# Side chains at the interface of a minibinder and an epoxide hydrolase domain protein

The target is a limonene-1,2-epoxide hydrolase domain-containing protein from Alphaproteobacteria.

Target sequence: MAFLDAFHVAGTPDFAGLAAYFAEDGYYQPLVPATERMVGRAAIASALEKQYQTYYECACEIHASAAMGRFVFTERTDHVTLYAGDRKVGSRVCAVFEFNDHGDIAGWREYWDTGDVMRQMGISAEALAAAM

Starting binder sequence: SLKEAKRLKRQLLKALIEQANLIENGFNKEKFEKASQEFEDTAKELYEKGLGSVLDDKIKNDGTEFSIEEAVQMLLFMPSFF

Predicted complex (target, then binder):
């Protein structure tokens, strides 16, 4: 869980340091099943850096966790503030972490509801269409 | 001219609607990037014609208010995970 705590730092996270928690051939999948898996530390660091371009003040609130063999399951809420209008958004996320025998993250995949986040932002396709 | 501003504003909104729809109903990276490029191209045309203030136009939804520029930034939040 030290990995999730790295997102609590004020300011810009160390993206290379975050990626170093992963195995060299590890993957990150930001949304199952809609997104592709980003494989390898360089791709993971780039993906995380890209995510931080749109928001600041990320606070991770872990609700529960459980371990089963090489798997760790978490439920959390990510509280972020978007640069756009200083809007606060909360995403409820279930995540699966897979670890290799060395304790590195072999895979990290996330499940959450994009529609819920869009509704909090107030920018659904329906709302935009009504503005036409 | 006012006609040109309205035409280009509709083009911006169409691009935003496509982006929102992809996020809501089935994300496709290639289609999202195409819609994002269409928004950028239209915004550049607005600036070249001295109509850049269109990006400051407000959209109101159920007690919230945001500009067209703010809308695109919020929509870019989601694919930043991709």
């Amino acid at each position: 869980m030290a990995f999730l705590d790295a997102f609590h730092v004020a300011g810009t996270p160390d993206f290379a340091g975050l990626a170093a928690y992963f195995a060299e051939d590890g993957y990150y999948q930001p949304l199952v099943p809609a997104t592709e898996r980003m494989v390898g530390r360089a791709a993971i660091a780039s993906a995380l850096e890209k995510q931080y371009q749109t928001y600041y003040e990320c606070a991770c609130e872990i609700h529960a966790s459980a371990a089963m063999g090489r798997f760790v399951f978490t439920e959390r809420t990510d509280h972020v503030t978007l640069y756009a209008g200083d809007r606060k958004v909360g995403s409820r996320v279930c995540a699966v972490f897979e670890f290799n025998d060395h304790g590195d993250i072999a895979g990290w995949r996330e499940y959450w509801d994009t529609g819920d986040v869009m509704r909090q932002m107030g920018i659904s396709a329906e709302a935009l269409a009504a503005a036409m | 001219s006012l006609k040109e501003a309205k035409r280009l504003k509709r083009q911006l909104l169409k691009a935003l609607i496509e982006q929102a729809n992809l996020i809501e109903n089935g994300f496709n990276k290639e289609k999202f990037e195409k819609a994002s490029q269409e928004f950028e191209d239209t915004a550049k045309e607005l600036y070249e014609k001295g109509l850049g203030s269109v990006l400051d136009d407000k959209i109101k939804n159920d007690g919230t208010e945001f500009s067209i520029e703010e809308a695109v930034q919020m929509l870019l939040f989601m694919p930043s995970f991709f």

All structures and binding outcomes described here are computational predictions, not measurements.

## Helix 1, helix 4 and the strands

The starting binder is our first template, and the first mutant is Ala20Val. Ala20, in helix 1, rests against target Ala125. If this mutation were made, binding would be expected to improve, and the mutant becomes the template. Valine keeps the old contact and also reaches target Met118, so its extra methyl groups probably fill hydrophobic space that alanine leaves open.

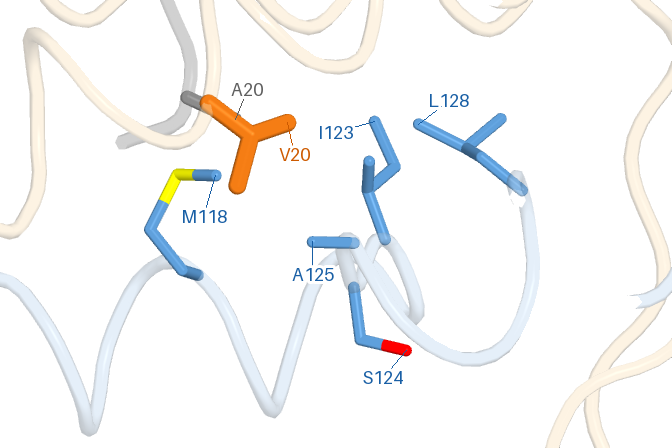
Ala20Val beside target Met118, Ala125 and Leu128, with the old side chain gray, the new one orange and target residues blue. These views use one predicted model apiece and draw its polar contacts as dashes; the discussion ignores those that don't recur across predictions.

Met74Tyr/Leu75Phe alters helix 4, where Met74 touches target Ala84, Arg87, Met121 and Ile123, and Leu75 touches target Met118 and Ile123. Against the target, the pair is predicted to make for a worse binder, so the template stays. Phe75 keeps leucine's partners, but Tyr74 retains only Met121, and binder Phe77 loses target Leu82 and Val117. The rigid rings may disturb how the helix sits.

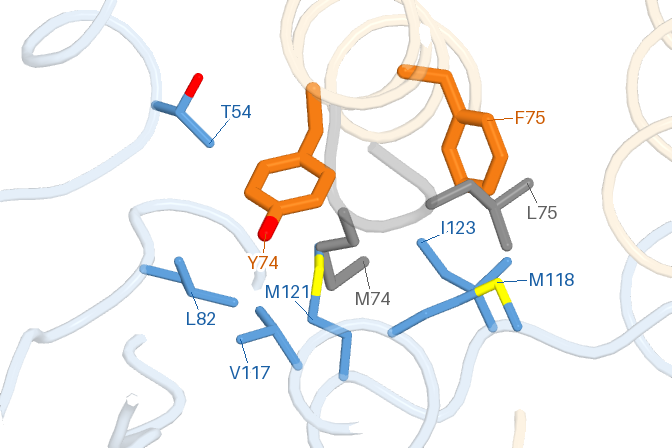
Met74Tyr/Leu75Phe near target Met118, Met121 and Ile123, with the old binder laid onto the new pose.

Next comes Ile23Arg/Asn61Gln. Ile23 in helix 1 lies against target Met118, while Asn61 in strand 1 touches target Ala127 and hydrogen-bonds to the backbone of target Gly122. Engineered into the template, these mutations loosen predicted binding and are dropped. Arg23 still meets Met118 and Gln61 still meets Ala127, but the hydrogen bond is gone. Glutamine may be too long to place its amide there, although the new charge could also contribute.

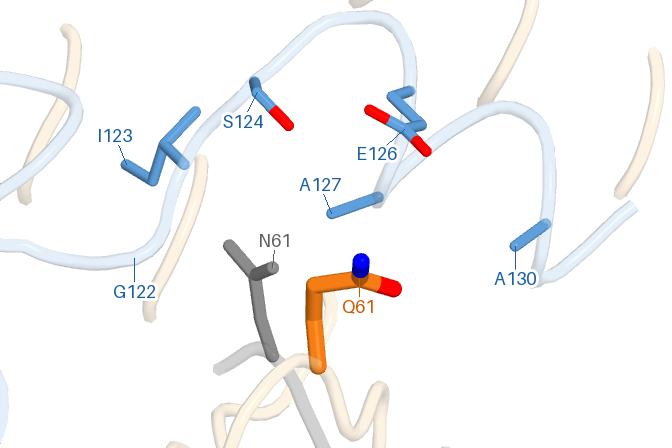
Asn61Gln beside target Gly122, Ser124 and Ala127.

Thr64Val/Leu76Gln changes residues at the fringe: Thr64 in strand 2 only grazes target Gly122, as Leu76 in helix 4 does target Thr54. After these mutations, the binder is expected to bind tighter, and both enter the template. Val64 settles against Gly122, while Gln76 remains marginal. Valine suits a strand and glutamine an exposed helical site, so either could be responsible.

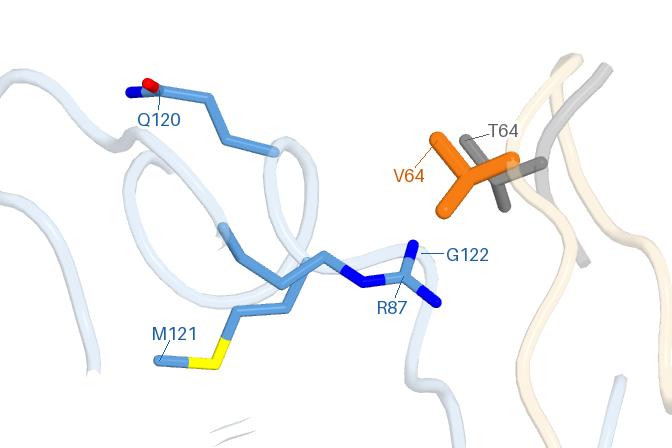
Thr64Val near target Arg87, Met121 and Gly122.

## Helix 4 and the terminal loop

Phe77Trp/Phe81Gln replaces aromatic residues in helix 4. Phe77 nestles among target Thr54, Tyr55, Val80, Leu82, Val117 and Met121, and Phe81 meets target Pro30, Gln51 and Trp112. With the pair in place, the modelled binder appears to underperform the template, which is retained. Both new residues hydrogen-bond to Thr54, but Trp77 loses Tyr55, Val80 and Met121, and Gln81 loses Pro30. The polar bonds apparently do not repay the lost hydrophobic packing.

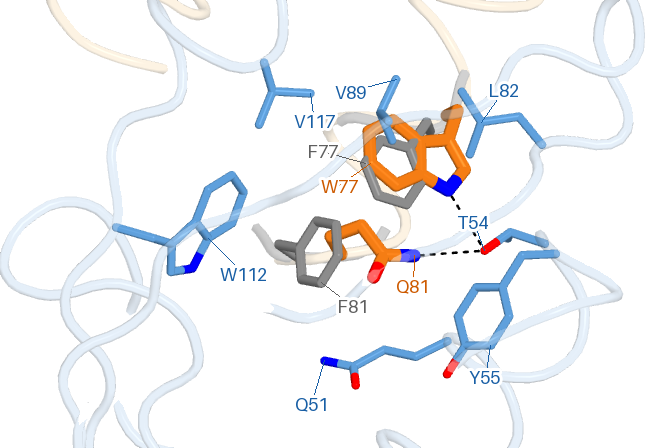
Phe77Trp/Phe81Gln among target Gln51, Thr54, Tyr55 and Trp112.

Glu70Lys/Phe77Ile varies the same pocket residue along with Glu70, which forms a salt bridge from helix 4 to target Arg87. In this variant, predicted recognition of the target is poorer than in the template, and neither mutation is kept. Lys70 merely brushes target Gly85, Ile77 holds only target Thr54, and binder Glu65 loses its backbone hydrogen bond to Arg87. Both the charge reversal and an underfilled pocket are plausible costs.

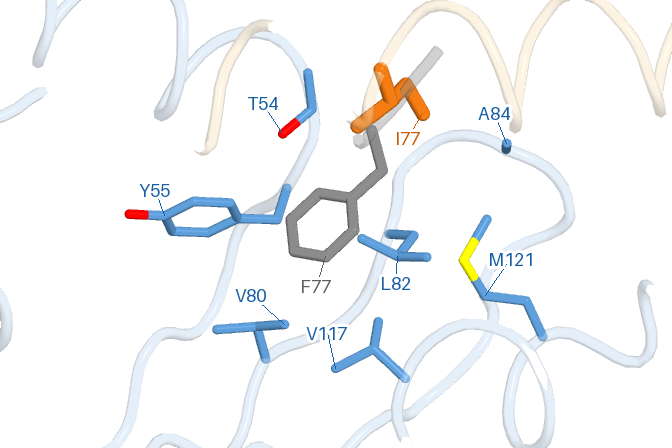
Phe77Ile among target Thr54, Tyr55, Val80 and Leu82.

Ile23Tyr/Pro79Gly involves Ile23, which leans on target Met118, and Pro79 in helix 4, which has no lasting target contact. If these mutations were made, predicted binding would be greatly improved, so this mutant becomes the template. Tyr23 keeps Met118 and adds a backbone hydrogen bond to target Thr114, binder Glu24 gains target Gly115 and Met118, and Gly79 skims target Lys50. Proline lacks the amide hydrogen a helix uses, so its removal may relax helix 4, but this mutant cannot divide the credit.

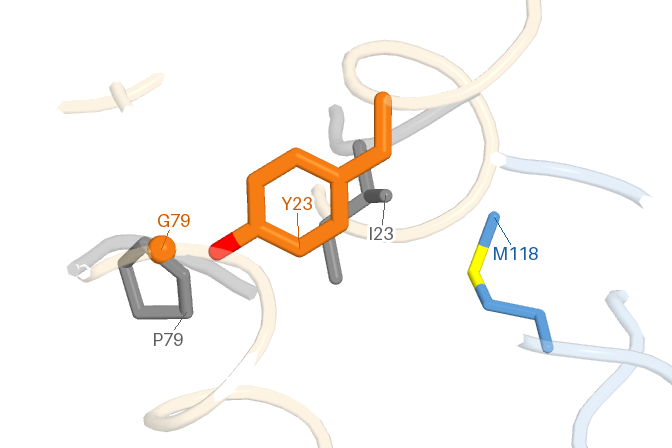
Ile23Tyr/Pro79Gly shown with target Met118.

Asn61Asp/Phe82Gln changes the asparagine bonded to the backbone of target Gly122 and the terminal loop residue, Phe82, which covers target Leu31 and Thr35. Against the target, this makes for a far worse binder in the prediction, and the template stands. Asp61 keeps target Ala127 but loses the hydrogen bond, probably because a carboxylate cannot donate one. Gln82 makes only glancing contacts, which may release the binder's tail.

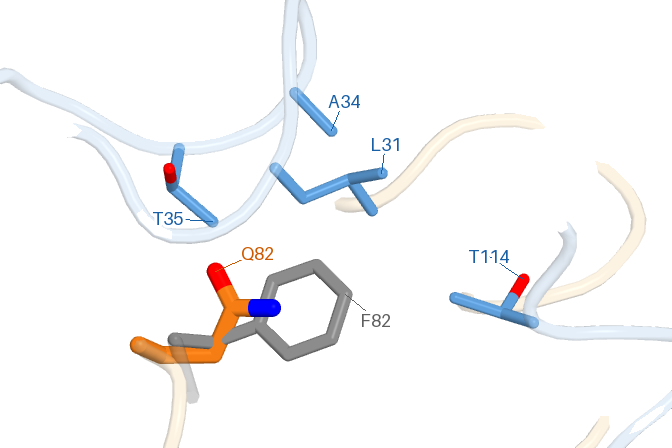
Phe82Gln near target Leu31, Ala34 and Thr35.

## The helical faces and their edges

Leu13Gly/Phe27Leu concerns Leu13 in helix 1, which contacts target Ala131 and Met132, and the loop residue Phe27, which just reaches target Ala34. Engineered into the template, the mutations sharply loosen computed binding and are set aside. Gly13 hardly meets Met132, binder Lys14 loses that residue, and Leu27 has no stable partner. Glycine at this site removes a hydrophobic side chain and may also destabilize the helix.

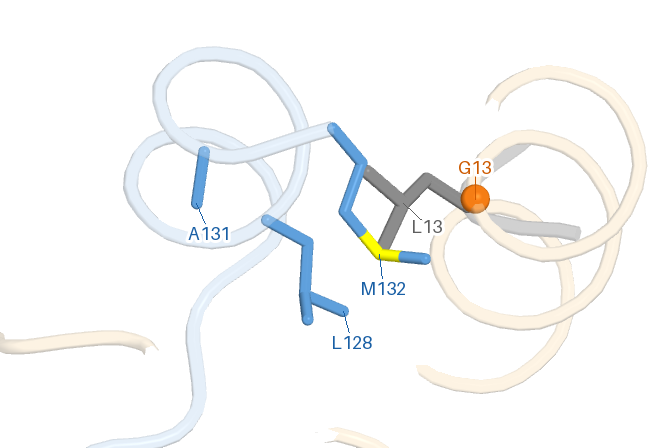
Leu13Gly beside target Leu128, Ala131 and Met132.

Ala71Gln/Phe77Pro lies in helix 4. Ala71 lightly touches target Ile123, and in the present template Phe77 contacts target Thr54, Tyr55, Val80 and Leu82. After these mutations, the binder is expected to bind far more loosely, so the template is unchanged. Gln71 makes fuller contact with Ile123, but Pro77 retains only Thr54. Proline probably leaves the pocket largely empty and may distort the helix too.

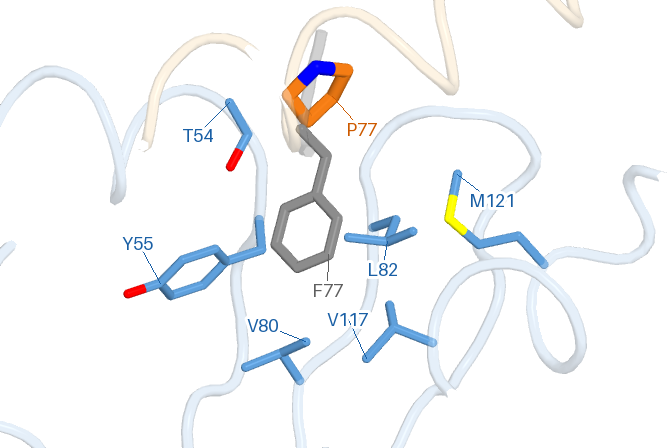
Phe77Pro among target Thr54, Tyr55, Val80 and Leu82.

Lys9Leu/Met74Tyr pairs Lys9 of helix 1, in faint contact with target Ala131, and Met74, now lying against target Arg87, Met121 and Ile123. With both mutations in place, the binder is predicted to underperform the template, and they are discarded. Leu9 has no steady partner, while Tyr74 adds target Leu82 and Ala84 and a hydrogen bond to Arg87. However, binder Glu70 loses its salt bridge and binder Leu75 loses Ile123. The tyrosine may gain its contacts at its neighbors' expense.

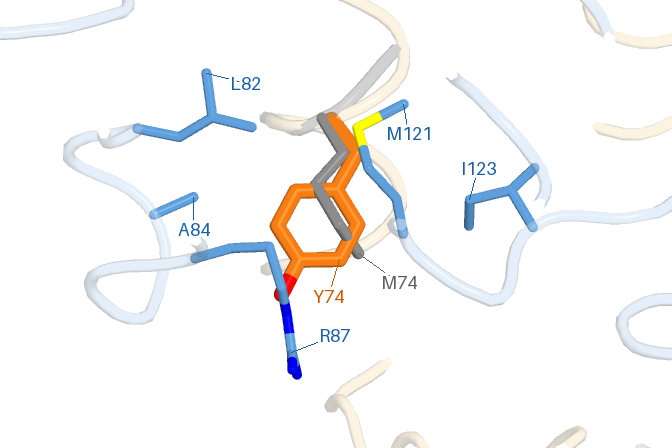
Met74Tyr among target Leu82, Ala84, Arg87 and Met121.

Consider Tyr23Phe/Ile59Phe. Tyr23 contacts target Met118 and makes a backbone hydrogen bond to target Thr114, and Ile59 in strand 1 touches target Ala131. In this variant, modelled recognition is poorer than in the template, which we keep. The phenylalanines preserve the Met118 and Ala131 contacts, but the hydrogen bond disappears, binder Glu24 loses its packing, and binder Lys29 approaches the like charge of target Lys50. A small shift of the whole binder could explain these scattered effects.

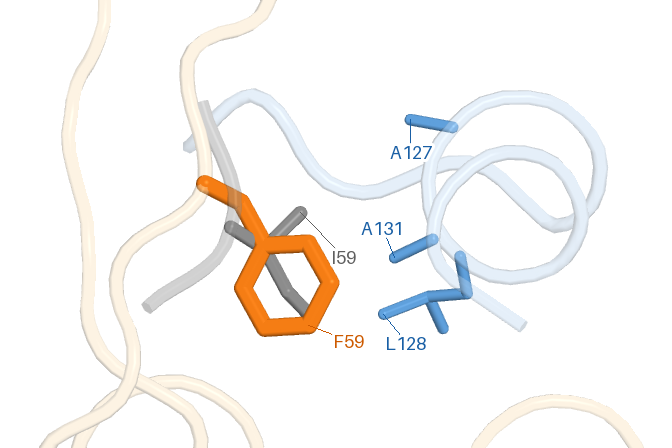
Ile59Phe beside target Ala127, Leu128 and Ala131.

Glu24Asn/Phe77Ser shortens Glu24 in helix 1, which meets target Gly115 and Met118, and Phe77 in its pocket. If these mutations were made, binding would be expected to suffer severely, so they go no further. Asn24 makes only faint contacts, Ser77 keeps just target Thr54, and binder Met78 loses target Trp112 and Val117. Small, polar serine is probably a poor substitute for a buried ring.

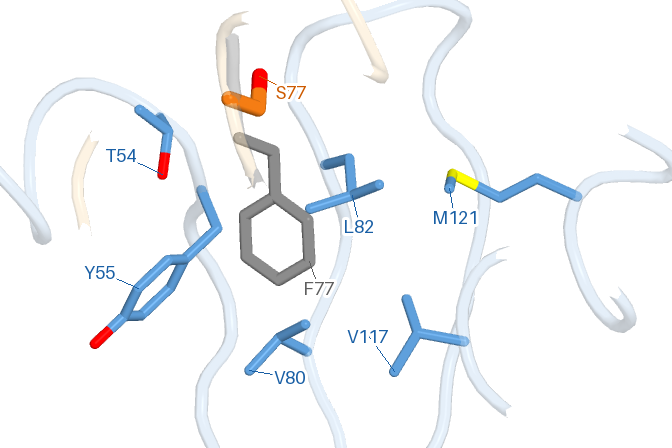
Phe77Ser among target Thr54, Tyr55, Val80 and Leu82.

## Around target residues 114 to 123

Phe27Leu/Phe66Ser changes Phe27, at the edge of target Ala34, and Phe66 in strand 2, which lies over target Gly122 and Ile123. Against the target, the pair is computed to make for a much worse binder, and the template remains. Leu27 stays peripheral. Ser66 hydrogen-bonds to target Arg87 but gives up the ring's contacts, and binder Glu65 loses its backbone bond to that arginine. The strand may lose an anchor, though Phe27Leu, present only in mutants that fare much worse, cannot be cleared.

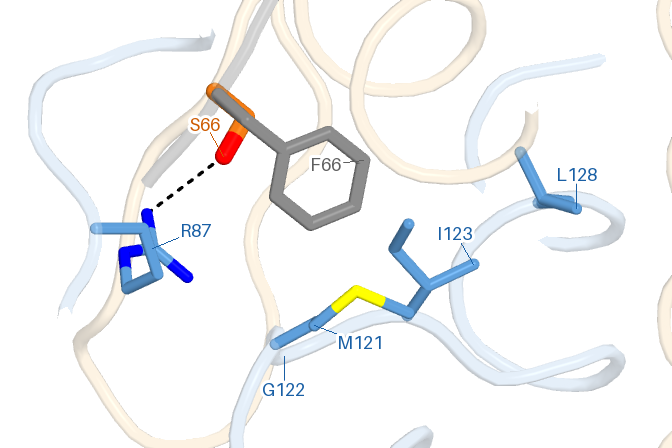
Phe66Ser near target Arg87, Gly122 and Ile123.

Glu24Asn now comes alone, replacing the glutamate that rests on target Gly115 and Met118. Engineered into the template, it roughly preserves predicted binding and is not adopted. Asn24 hydrogen-bonds to target Thr114 and the backbone of Gly115, while binder Val20 loses Met118, so gains and losses may cancel. This points to Phe77Ser as the main cost in Glu24Asn/Phe77Ser.

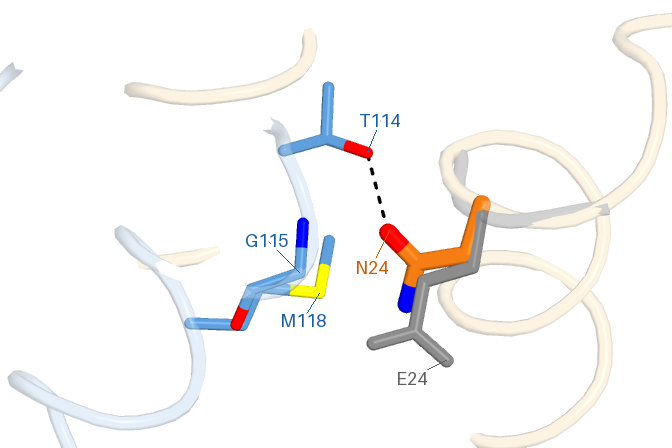
Glu24Asn beside target Thr114, Gly115 and Met118.

Tyr23Ile/Glu24Gln alters neighbors that both touch target Met118. Tyr23 also has its backbone bond to target Thr114, and Glu24 meets target Gly115. After these mutations, the binder is predicted to bind tighter, and it becomes the template. The new residues keep only Met118, but binder Leu16 and Phe66 gain target Leu128, and binder Val64 gains target Met121. The benefit may come from better seating overall. Tyr23 is evidently dispensable here, which hints that Pro79Gly matters in the earlier gain.

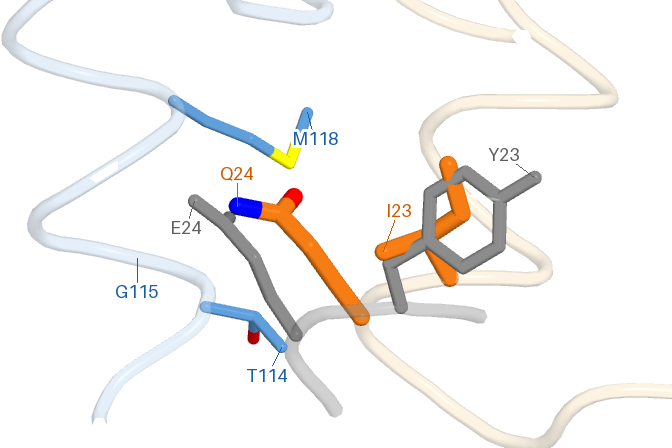
Tyr23Ile/Glu24Gln beside target Thr114, Gly115 and Met118.

Ile59Phe/Met74Val changes Ile59, which contacts target Ala131, and Met74, which spans target Arg87, Met121 and Ile123. With these mutations in place, the modelled binder falls far short of the template, which is retained. Phe59 keeps Ala131, but Val74 no longer reaches Arg87, and binder Glu70, Leu75 and Met78 all lose some packing. Short, branched valine may support helix 4 poorly, although Ile59Phe could share the blame.

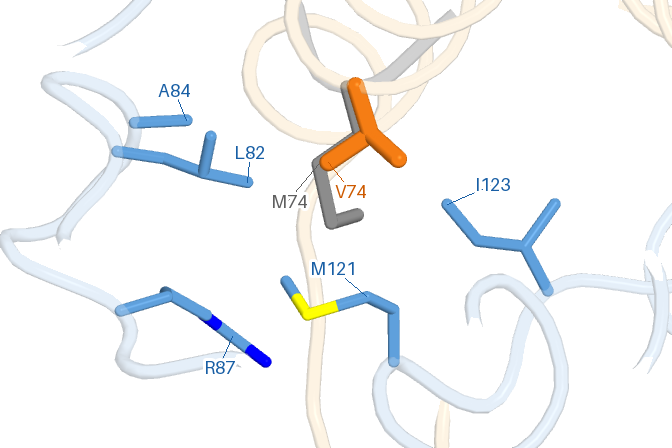
Met74Val near target Arg87, Met121 and Ile123.

## The interface as a whole

The best design in the series carries Ala20Val/Glu24Gln/Thr64Val/Leu76Gln/Pro79Gly. It is predicted to bind far better than the starting binder, and its interface is modelled with confidence.

Final binder sequence: SLKEAKRLKRQLLKALIEQVNLIQNGFNKEKFEKASQEFEDTAKELYEKGLGSVLDDKIKNDGVEFSIEEAVQMLQFMGSFF

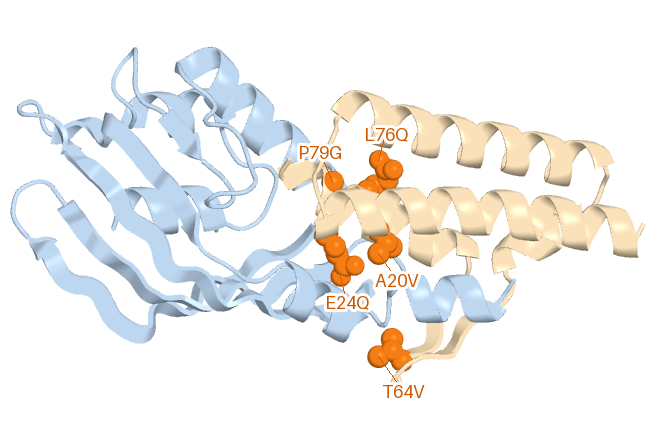
The final complex, with the target pale blue, the binder pale orange and the side chains that differ from the start as orange spheres.

The predictions favor a broad hydrophobic face with closely fitted side chains, although paired mutations leave most individual preferences as inferences. On binder helix 4, they favor phenylalanine at 77 for the pocket of target Tyr55, Val80 and Leu82, and flexible methionine at 74. Binder Leu75, Met78, Phe81 and the loop's Phe82 extend this surface. On helix 1, they favor leucine at 13 and valine at 20, with isoleucine and glutamine together at 23 and 24 against target Met118. On strand 2, Val64 and Phe66 cover the target loop around Gly122.

The favored polar groups have specific partners: an amide at binder position 61 for the backbone of target Gly122, and an acid at 70 and the backbone at 65 for target Arg87. The predictions argue against proline in helix 4, against shrinking the hydrophobic anchors or making them polar, and against larger rings or new hydrogen bonds that come at the cost of existing packing.